Substitutions in a nanobody against a DUF4276 domain-containing protein

The target is a DUF4276 domain-containing protein from Sphingomonadales, or possibly one domain of it: MLPDLVLIVEGHGDVVAMPHVVAKIGASCGLPLYTSRPIRSRGWGSIKKAGGLEGFVQLAASRHGCERVLIVVDLDDGCPVTERGLLAGRIDKLHERYGVSIEICFCIREFEAWLLASLEELPESDLKPGLDLPIERHDLIRDAKGSLRKFLEDGYSETADQGELAKRIDPSKLYQRDRSFRRFVKATTGIEYPDLDLMLAL

The starting nanobody, numbered sequentially along its chain, is: QVKLEESGGGLVQAGGSLRLSCAASGSTVSDYNVGWFRQAPGKEREFVADIFSVDGRTYYADSVKGRFTIYRDNYKNTVYLQMNSLKPEDTAVYYCNAFSVDTVEQYWGQGTQVTVSS

Here is the predicted structure of the unmutated complex.
């Protein structure tokens, strides 16, 4: 049973964390959803440039069983619709060439925003005392990594901690709390929102 | 670091055949996804064919399916493009490309001219 989904992600920590998140989404939805270690990009700029998208997709297609490629990036500026449109022709050619579907999920938020929304899933001993959980309007926090450093008893390091903390995420709760996570669930499952809303109801 | 040298281009009449060679040095060619791309004057570089490192899977542009065959000779450290039933539309500079699945790096050859006369 080789994973049919390959992720292309921005950061080093995302490579470690994302397989755990995808597996948890699958479990919550009752789906056999898995992915292998993601391919690391250097962000949307590296994907957009001539040869960038093509190279990352070619690498994903090299993996046995690959049928679906999902690009997960932060779009700091610009319109997601416009940015997808700029790549549509290149995506179509790659789909024709390799027979893989290619989707782009613009998760404008840091991965750590999902961890902020999930802090109540951690043991109290891992947290600074006196936190009011879940974090109100976590989606407005501009420096999610900095906030995690303040809220966690032992601090936060993306490379050391992101993967372990990702194992604590409850997809049903996070789906209710975070619009970017809802987009990610839709992109990874291929299931439309009305059905997803039922599958992940608390 | 792989270095690629294309050869085998030339002038051929429509309906004829040519075999292009992409000789690799500095690394083992089977460690790379190797492909052929072509660029006609005034046009963008376009995909022709590739062969994957892992399992030798091959992919072809629709315009060349059934006429072109890509294959790898690991003993000679070379990837070939056998081009049959050539058409004037196949006239272009043909470039070899090696893509490392391990490092996400690309290497290009200098190109070889193929000219197909009517």
């Amino acid at each position: 049973m080789l994973p049919d989904l390959v992720l292309i992600v921005e950061g080093h920590g995302d490579v470690v964390a994302m397989p755990h998140v995808v597996a948890k989404i699958g479990a919550s939805c009752g789906l056999p959803l898995y992915t292998s270690r993601p391919i690391r990009s250097r962000g949307w700029g590296s994907i957009k440039k001539a040869g960038g998208l093509e190279g990352f997709v070619q690498l994903a297609a090299s993996r046995h069983g690959c049928e679906r490629v999902l690009i997960v990036v932060d779009l700091d500026d610009g319109c997601p619709v416009t940015e997808r449109g700029l790549l549509a022709g290149r995506i179509d050619k790659l789909h024709e060439r390799y027979g893989v579907s290619i989707e782009i999920c613009f998760c404008i938020r840091e991965f750590e925003a999902w961890l902020l929304a999930s802090l109540e899933e951690l043991p109290e001993s891992d947290l600074k005392p006196g936190l009011d959980l879940p974090i109100e309007r976590h989606d407005l926090i501009r420096d999610a990594k900095g906030s995690l450093r303040k809220f966690l008893e032992d601090g936060y390091s993306e490379t050391a901690d992101q993967g372990e903390l990702a194992k604590r995420i409850d997809p049903s709760k996070l789906y209710q709390r975070d619009r970017s996570f809802r987009r990610f669930v839709k992109a990874t499952t291929g299931i439309e929102y009305p059905d997803l809303d039922l599958m992940l109801a608390l | 670091q792989v270095k690629l040298e294309e050869s085998g281009g030339g002038l051929v009449q429509a309906g004829g055949s040519l075999r292009l060679s992409c000789a690799a040095s500095g690394s083992t060619v089977s460690d790379y996804n190797v492909g052929w791309f072509r660029q006609a004057p005034g046009k963008e570089r376009e995909f022709v064919a590739d062969i994957f490192s892992v399992d030798g899977r091959t992919y072809y542009a629709d315009s060349v399916k059934g006429r072109f065959t890509i294959y790898r000779d690991n003993y000679k450290n070379t990837v070939y493009l056998q081009m049959n039933s050539l058409k004037p539309e196949d006239t272009a500079v043909y470039y070899c490309n090696a893509f490392s699945v391990d490092t996400v790096e690309q290497y290009w050859g200098q190109g070889t001219q193929v000219t197909v006369s009517s």

All structures and binding effects described here are computed predictions, not laboratory measurements.

What happens when the binder's Gln106, in the CDR3 loop, changes to Glu? The substitution is expected to help, and the design becomes the parent sequence, on which the next round builds. Gln106 donates a hydrogen bond to the backbone of the target's Gly51, whereas Glu holds no lasting contact. Meanwhile the binder's Val104 gains contact with target Ile39. That hydrogen bond appears dispensable, and the benefit may come from the loop settling differently.

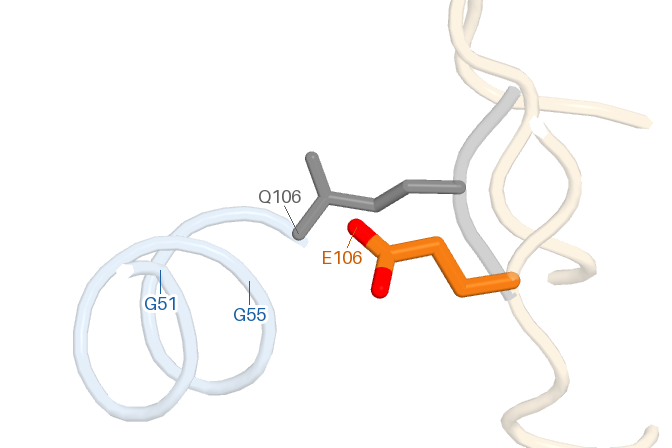
Gln106 to Glu beside target Gly51 and Gly55, with the old side chain in gray, the new one in orange and target residues in blue. Here and below, any dashes link polar atoms that lie close in one sampled model; only those that persist from model to model count as bonds in the text.

How does the binder respond to Phe99 to Ile, also in CDR3? It is predicted to bind better, and Ile99 is carried forward. Both side chains rest against Gly55 and Leu59 on a target helix, so the partners alone do not explain the gain. A compact, branched hydrocarbon may fit this nonpolar patch more comfortably than a broad ring.

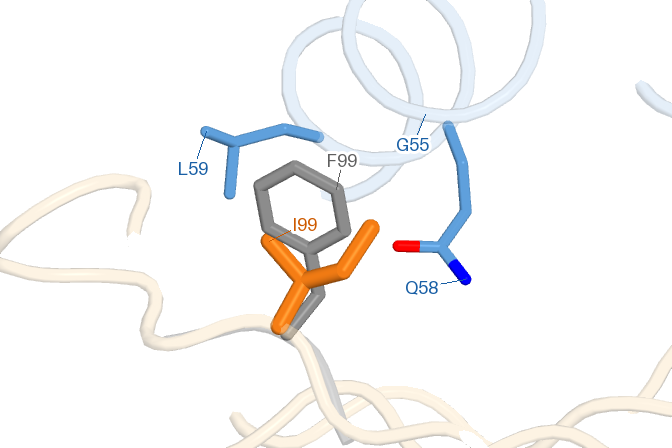
Phe99 to Ile, with target Gly55, Gln58 and Leu59.

What about Val101 to Leu, further along the same loop? This design comes out behind in the prediction and is set aside. Val101 sits against the target's Leu59, while the longer Leu only grazes Leu59 and Ser62. Both side chains are hydrophobic, so shape is the likely difference: an extra carbon need not bring closer packing.

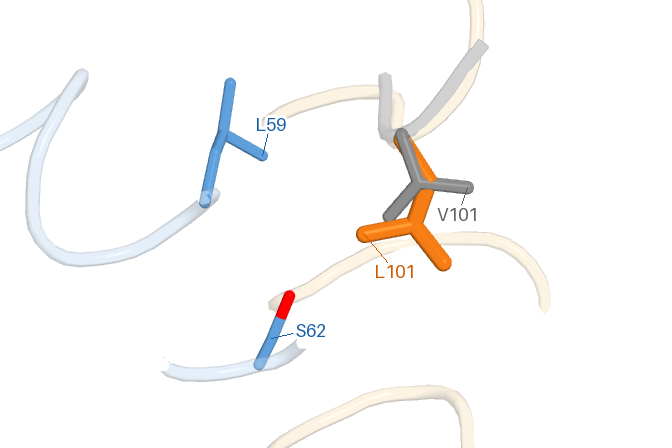
Val101 to Leu, with target Leu59 and Ser62.

Turning to CDR1, what does Asn33 to Val do? It is expected to hurt badly, so Asn stays. In the parent sequence, Asn33 lies against the target's Gln58 and hydrogen-bonds to both Gln58 and Ser62. With Val, the complex cannot be placed reliably, leaving no new contacts to read. Val has no polar group to offer these residues, which plausibly accounts for the loss.

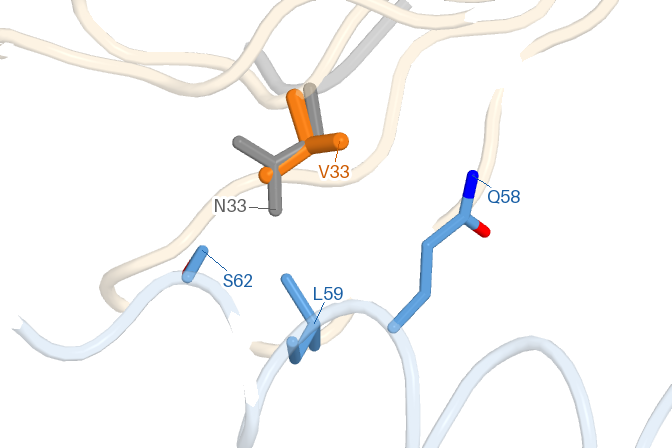
Asn33 to Val, with target Gln58, Leu59 and Ser62.

In CDR2, how does Tyr59 to Trp fare? The variant is predicted to bind far worse and is dropped. The binder's Tyr59 leans on Arg97 and Tyr98, on another target helix, but the Trp design yields no trustworthy arrangement of the two proteins. The larger double ring may be too bulky here, although that cannot be confirmed without a dependable structure.

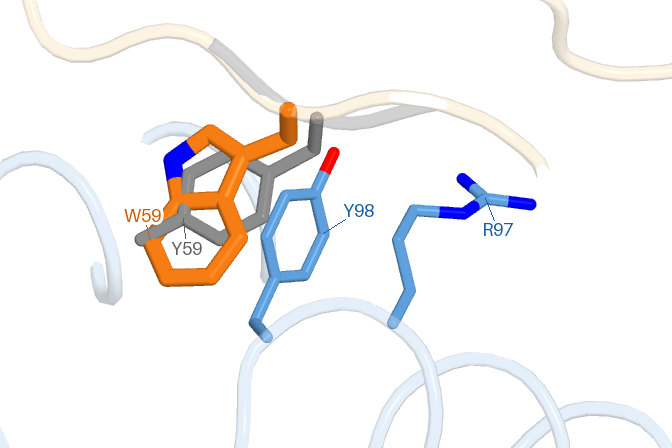
Tyr59 to Trp, with target Arg97 and Tyr98.

Back in CDR3, what follows from Ser100 to Thr? The design falls far behind in the prediction, and Ser is retained. Either residue only brushes the target's Leu59, and the changes lie elsewhere. The binder's Asn33 loses its hydrogen bond to Gln58, Ile99 leaves Gly55, and Val104 gives up Leu59 while gaining Gly55. The added methyl group may alter the loop's shape and displace the residues that do the packing.

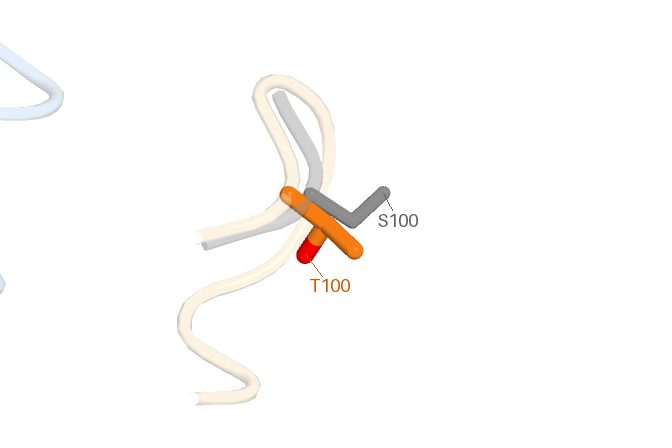
Ser100 to Thr, with no target residue near enough to be drawn.

What is the effect of Asp50 to Glu in CDR2? The prediction is for much worse binding, so the parent sequence stands. Asp50 hydrogen-bonds to the target's Gln58 and Tyr98 and also nestles against Tyr98. With Glu, the binder's placement becomes too uncertain to interpret. Since the charge is unchanged, the extra methylene is the likely cause, perhaps carrying the carboxylate past its partners.

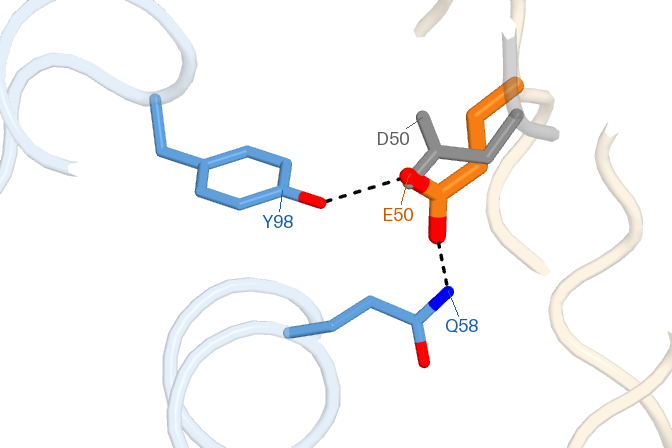
Asp50 to Glu, with target Gln58 and Tyr98.

And what of Asp55 to Glu, in the same loop? This substitution is expected to hurt greatly and is not kept. Asp55 lies against His64 in a target loop, while Glu scarcely meets it. The binder's Arg57 gains contact with Ser62, but its Tyr59 loses Arg97. The longer side chain seems to disturb how CDR2 sits, with effects that reach the target's other helix.

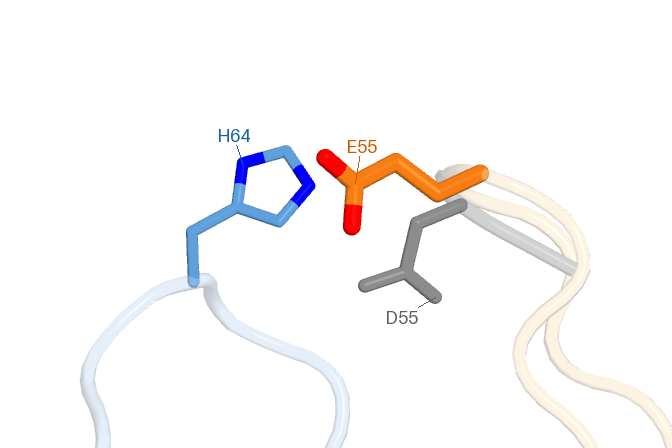
Asp55 to Glu, with target His64.

What does CDR3 make of Glu106 to Phe? The design comes out ahead in the prediction and becomes the new parent sequence. Where Glu has no regular partner, Phe settles against the target's Gly55 and Phe56. Glycine leaves the helix surface open for a flat ring, and the neighboring Phe56 offers aromatic contact, so the gain probably comes from covering this nonpolar patch.

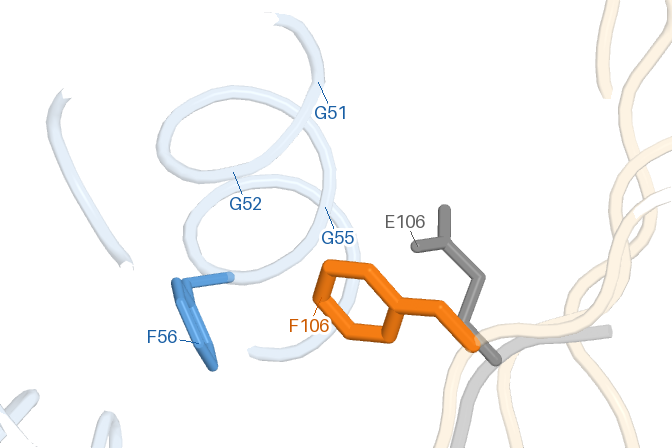
Glu106 to Phe, with target Gly51, Gly52, Gly55 and Phe56.

Where does Tyr59 to Thr leave the binder? Predicted binding is about the same, and the parent sequence keeps Tyr. Thr still reaches the target's Arg97 and Tyr98, although the binder's Arg57 loses its hydrogen bond to the backbone of Ala61. Taken with the Trp result, this suggests that the position needs no aromatic ring and accepts a smaller side chain more readily than a larger one.

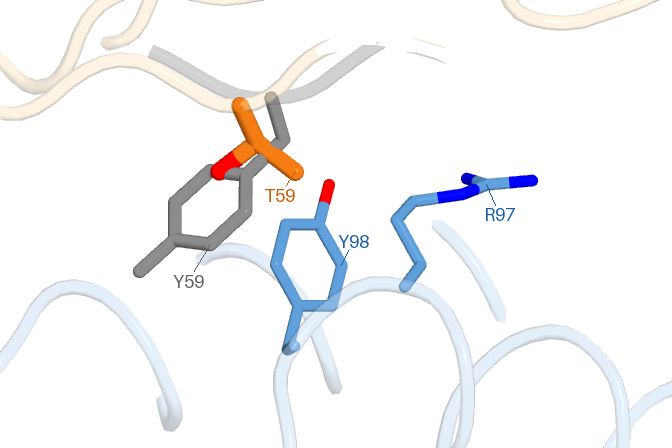
Tyr59 to Thr, with target Arg97 and Tyr98.

How does Thr103 to Arg play out in CDR3? It comes out roughly level in the prediction and is not adopted. Neither side chain makes a persistent contact with the target. Even a large change in size and charge can apparently pass unnoticed when the residue has no partner across the interface.

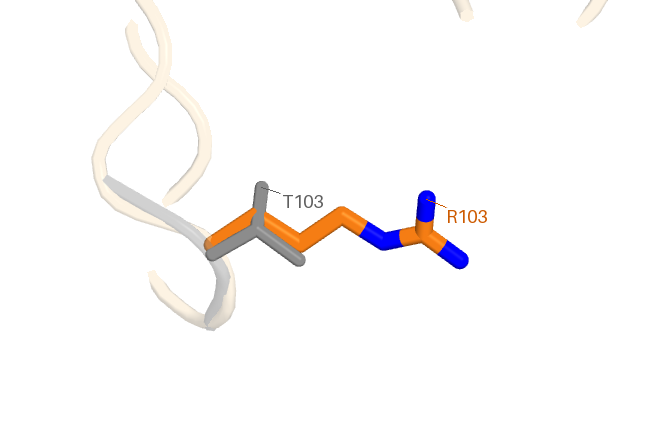
Thr103 to Arg, with no target residue within drawing range.

What happens with Ile99 to His? The binder is predicted to bind worse, so Ile remains. His keeps the contacts with the target's Gly55 and Leu59. The binder's Asp50 even regains a hydrogen bond to Gln58 that the current parent sequence lacks, and Phe106 reaches Leu59. These additions do not explain the decline. Ile is favored over both Phe and His, suggesting that this spot prefers an aliphatic group to a ring, with the polarity of His a possible further cost.

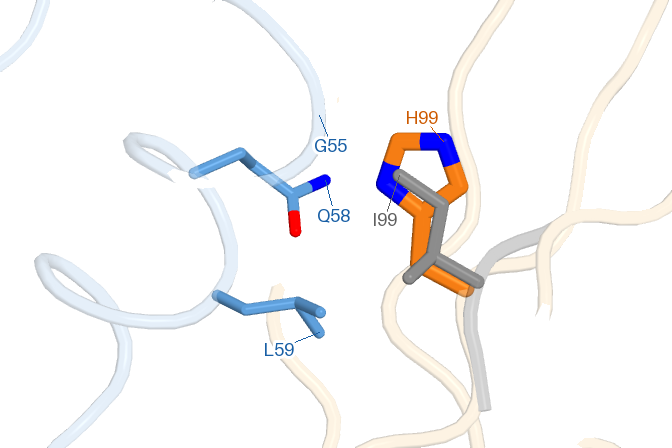
Ile99 to His, with target Gly55, Gln58 and Leu59.

What does Ser100 to Thr do now that the parent sequence carries Phe106? Again it is expected to hurt severely, and it is discarded. Position 100 still only skims the target's Leu59. The binder's Asp50 picks up the hydrogen bond to Gln58, but Val104 loses Ile39 and Phe106 loses Phe56. In both backgrounds CDR3 packing suffers, which supports the idea that Ser100 matters through the shape of the loop.

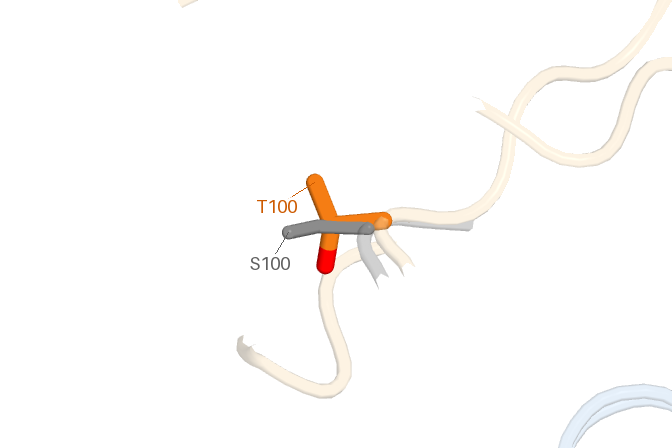
Ser100 to Thr in the Phe106 background, with no target residue close enough to appear.

How does the prediction treat Asp50 to Gln? The variant comes out far behind, and Asp is kept. Gln hydrogen-bonds to the target's Tyr98, as Asp does, and to Gln58 as well, but it lacks the close packing against Tyr98. The binder's Ile99 shifts from Gly55 and Leu59 to Gln58, and Val104 loses Ile39. Glu and Gln are both longer than Asp and both fare poorly, so length seems to matter whatever the charge.

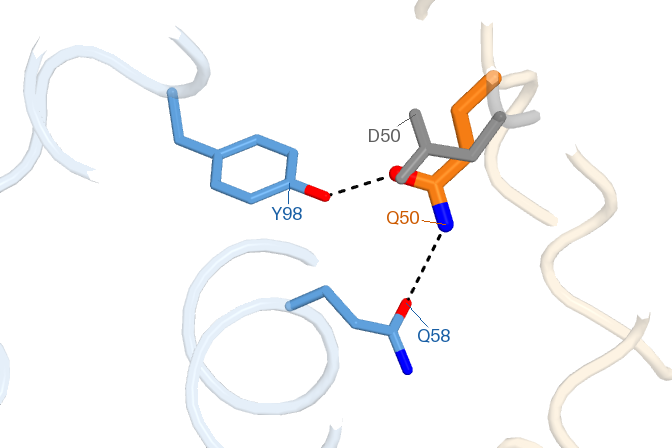
Asp50 to Gln, with target Gln58 and Tyr98.

What comes of Asp55 to Asn? Binding is predicted to be worse, and the parent sequence is unchanged. Asn gives up the contact with the target's His64 and makes only glancing contact with Ser62. The binder's Arg57 also loses its hydrogen bonds to the backbone of Ala61 and Ser62. Asn keeps the size of Asp and Glu keeps the charge, yet neither replaces it, so both properties probably help to position CDR2.

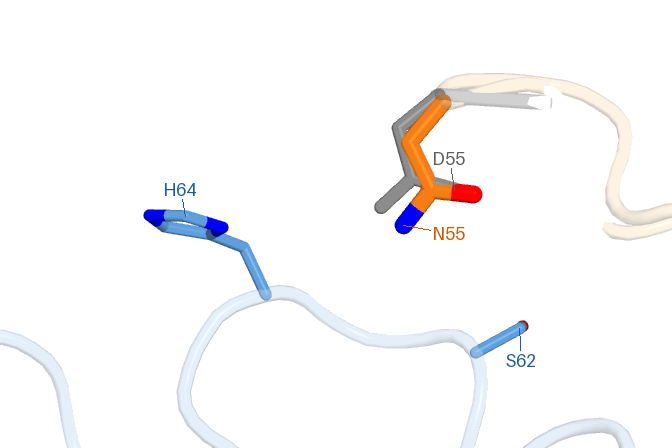
Asp55 to Asn, with target Ser62 and His64.

What about Val104 to Ala, in CDR3? It is expected to make little difference, and Val stays. Val104 fits against the target's Ile39, Phe56 and Leu59, whereas Ala only lightly touches these and Arg40. The contacts do not explain why the looser fit costs so little. They may contribute less than their appearance suggests, and their loss in earlier rounds may be a sign of a shifted loop more than a cause of the outcome.

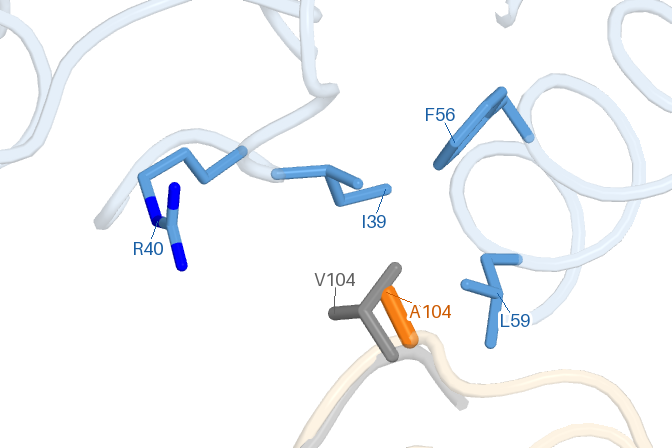
Val104 to Ala, with target Ile39, Arg40, Phe56 and Leu59.

How does the design fare with Phe106 to Tyr? It is predicted to bind much worse, so Phe is retained. Tyr stays against the target's Gly55 but loses Phe56, and the binder's Asp50 gains the hydrogen bond to Gln58. Polarity alone is an unlikely explanation, since Glu at this position improves on Gln. More plausibly, the hydroxyl on a rigid ring finds no suitable place and forces the ring out of position.

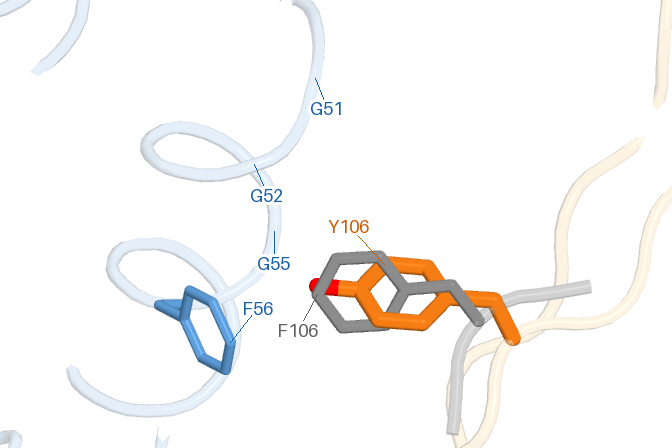
Phe106 to Tyr, with target Gly51, Gly52, Gly55 and Phe56.

The best design overall carries Phe99 to Ile and Gln106 to Phe, the latter reached by way of Glu. Its interface is modelled with confidence, and it is predicted to bind far better than the starting nanobody.

Its sequence is: QVKLEESGGGLVQAGGSLRLSCAASGSTVSDYNVGWFRQAPGKEREFVADIFSVDGRTYYADSVKGRFTIYRDNYKNTVYLQMNSLKPEDTAVYYCNAISVDTVEFYWGQGTQVTVSS

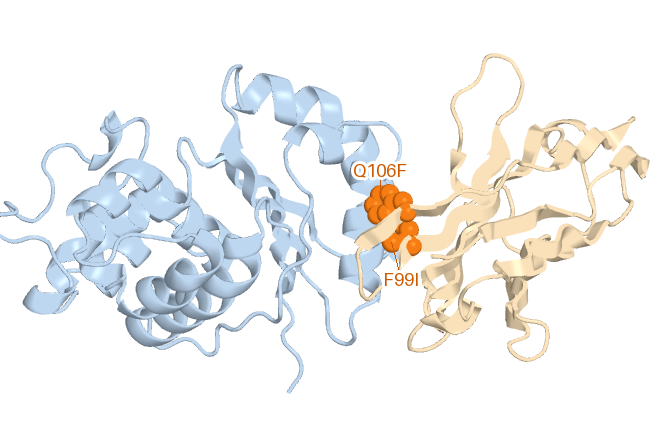
The whole final complex, with the target in pale blue, the binder in pale orange and the side chains that differ from the start as orange spheres.

What, then, does this target want from a binder? Over its Gly55, Phe56 and Leu59, the predictions favor closely fitted nonpolar side chains from CDR3: Ile at 99, Val at 101 and Phe at 106, with Ser100 apparently preserving the loop's shape. Around the target's Gln58, Ser62, His64 and Tyr98, they favor short polar residues: Asn33 for Gln58 and Ser62, Asp50 for Tyr98, and Asp55 beside His64.

Other contacts in the final model go untested by substitution. The binder's Phe52 lies against Gln58, Ala61, Ser62 and Tyr98, and its framework Phe47 against Arg97. Its Arg57 hydrogen-bonds to the backbone of Ala61 and Ser62, and its Glu105 forms a salt bridge with Arg42.

The predictions leave room for Thr at binder position 59, Arg at 103 and Ala at 104. They argue against removing the amide at 33 or the charge at 55, lengthening the side chains at 50, 55 or 101, and placing Trp at 59, a ring at 99, Thr at 100 or Tyr at 106. Above all they favor exact fit, since a single added methyl, methylene or hydroxyl can bring a large predicted loss.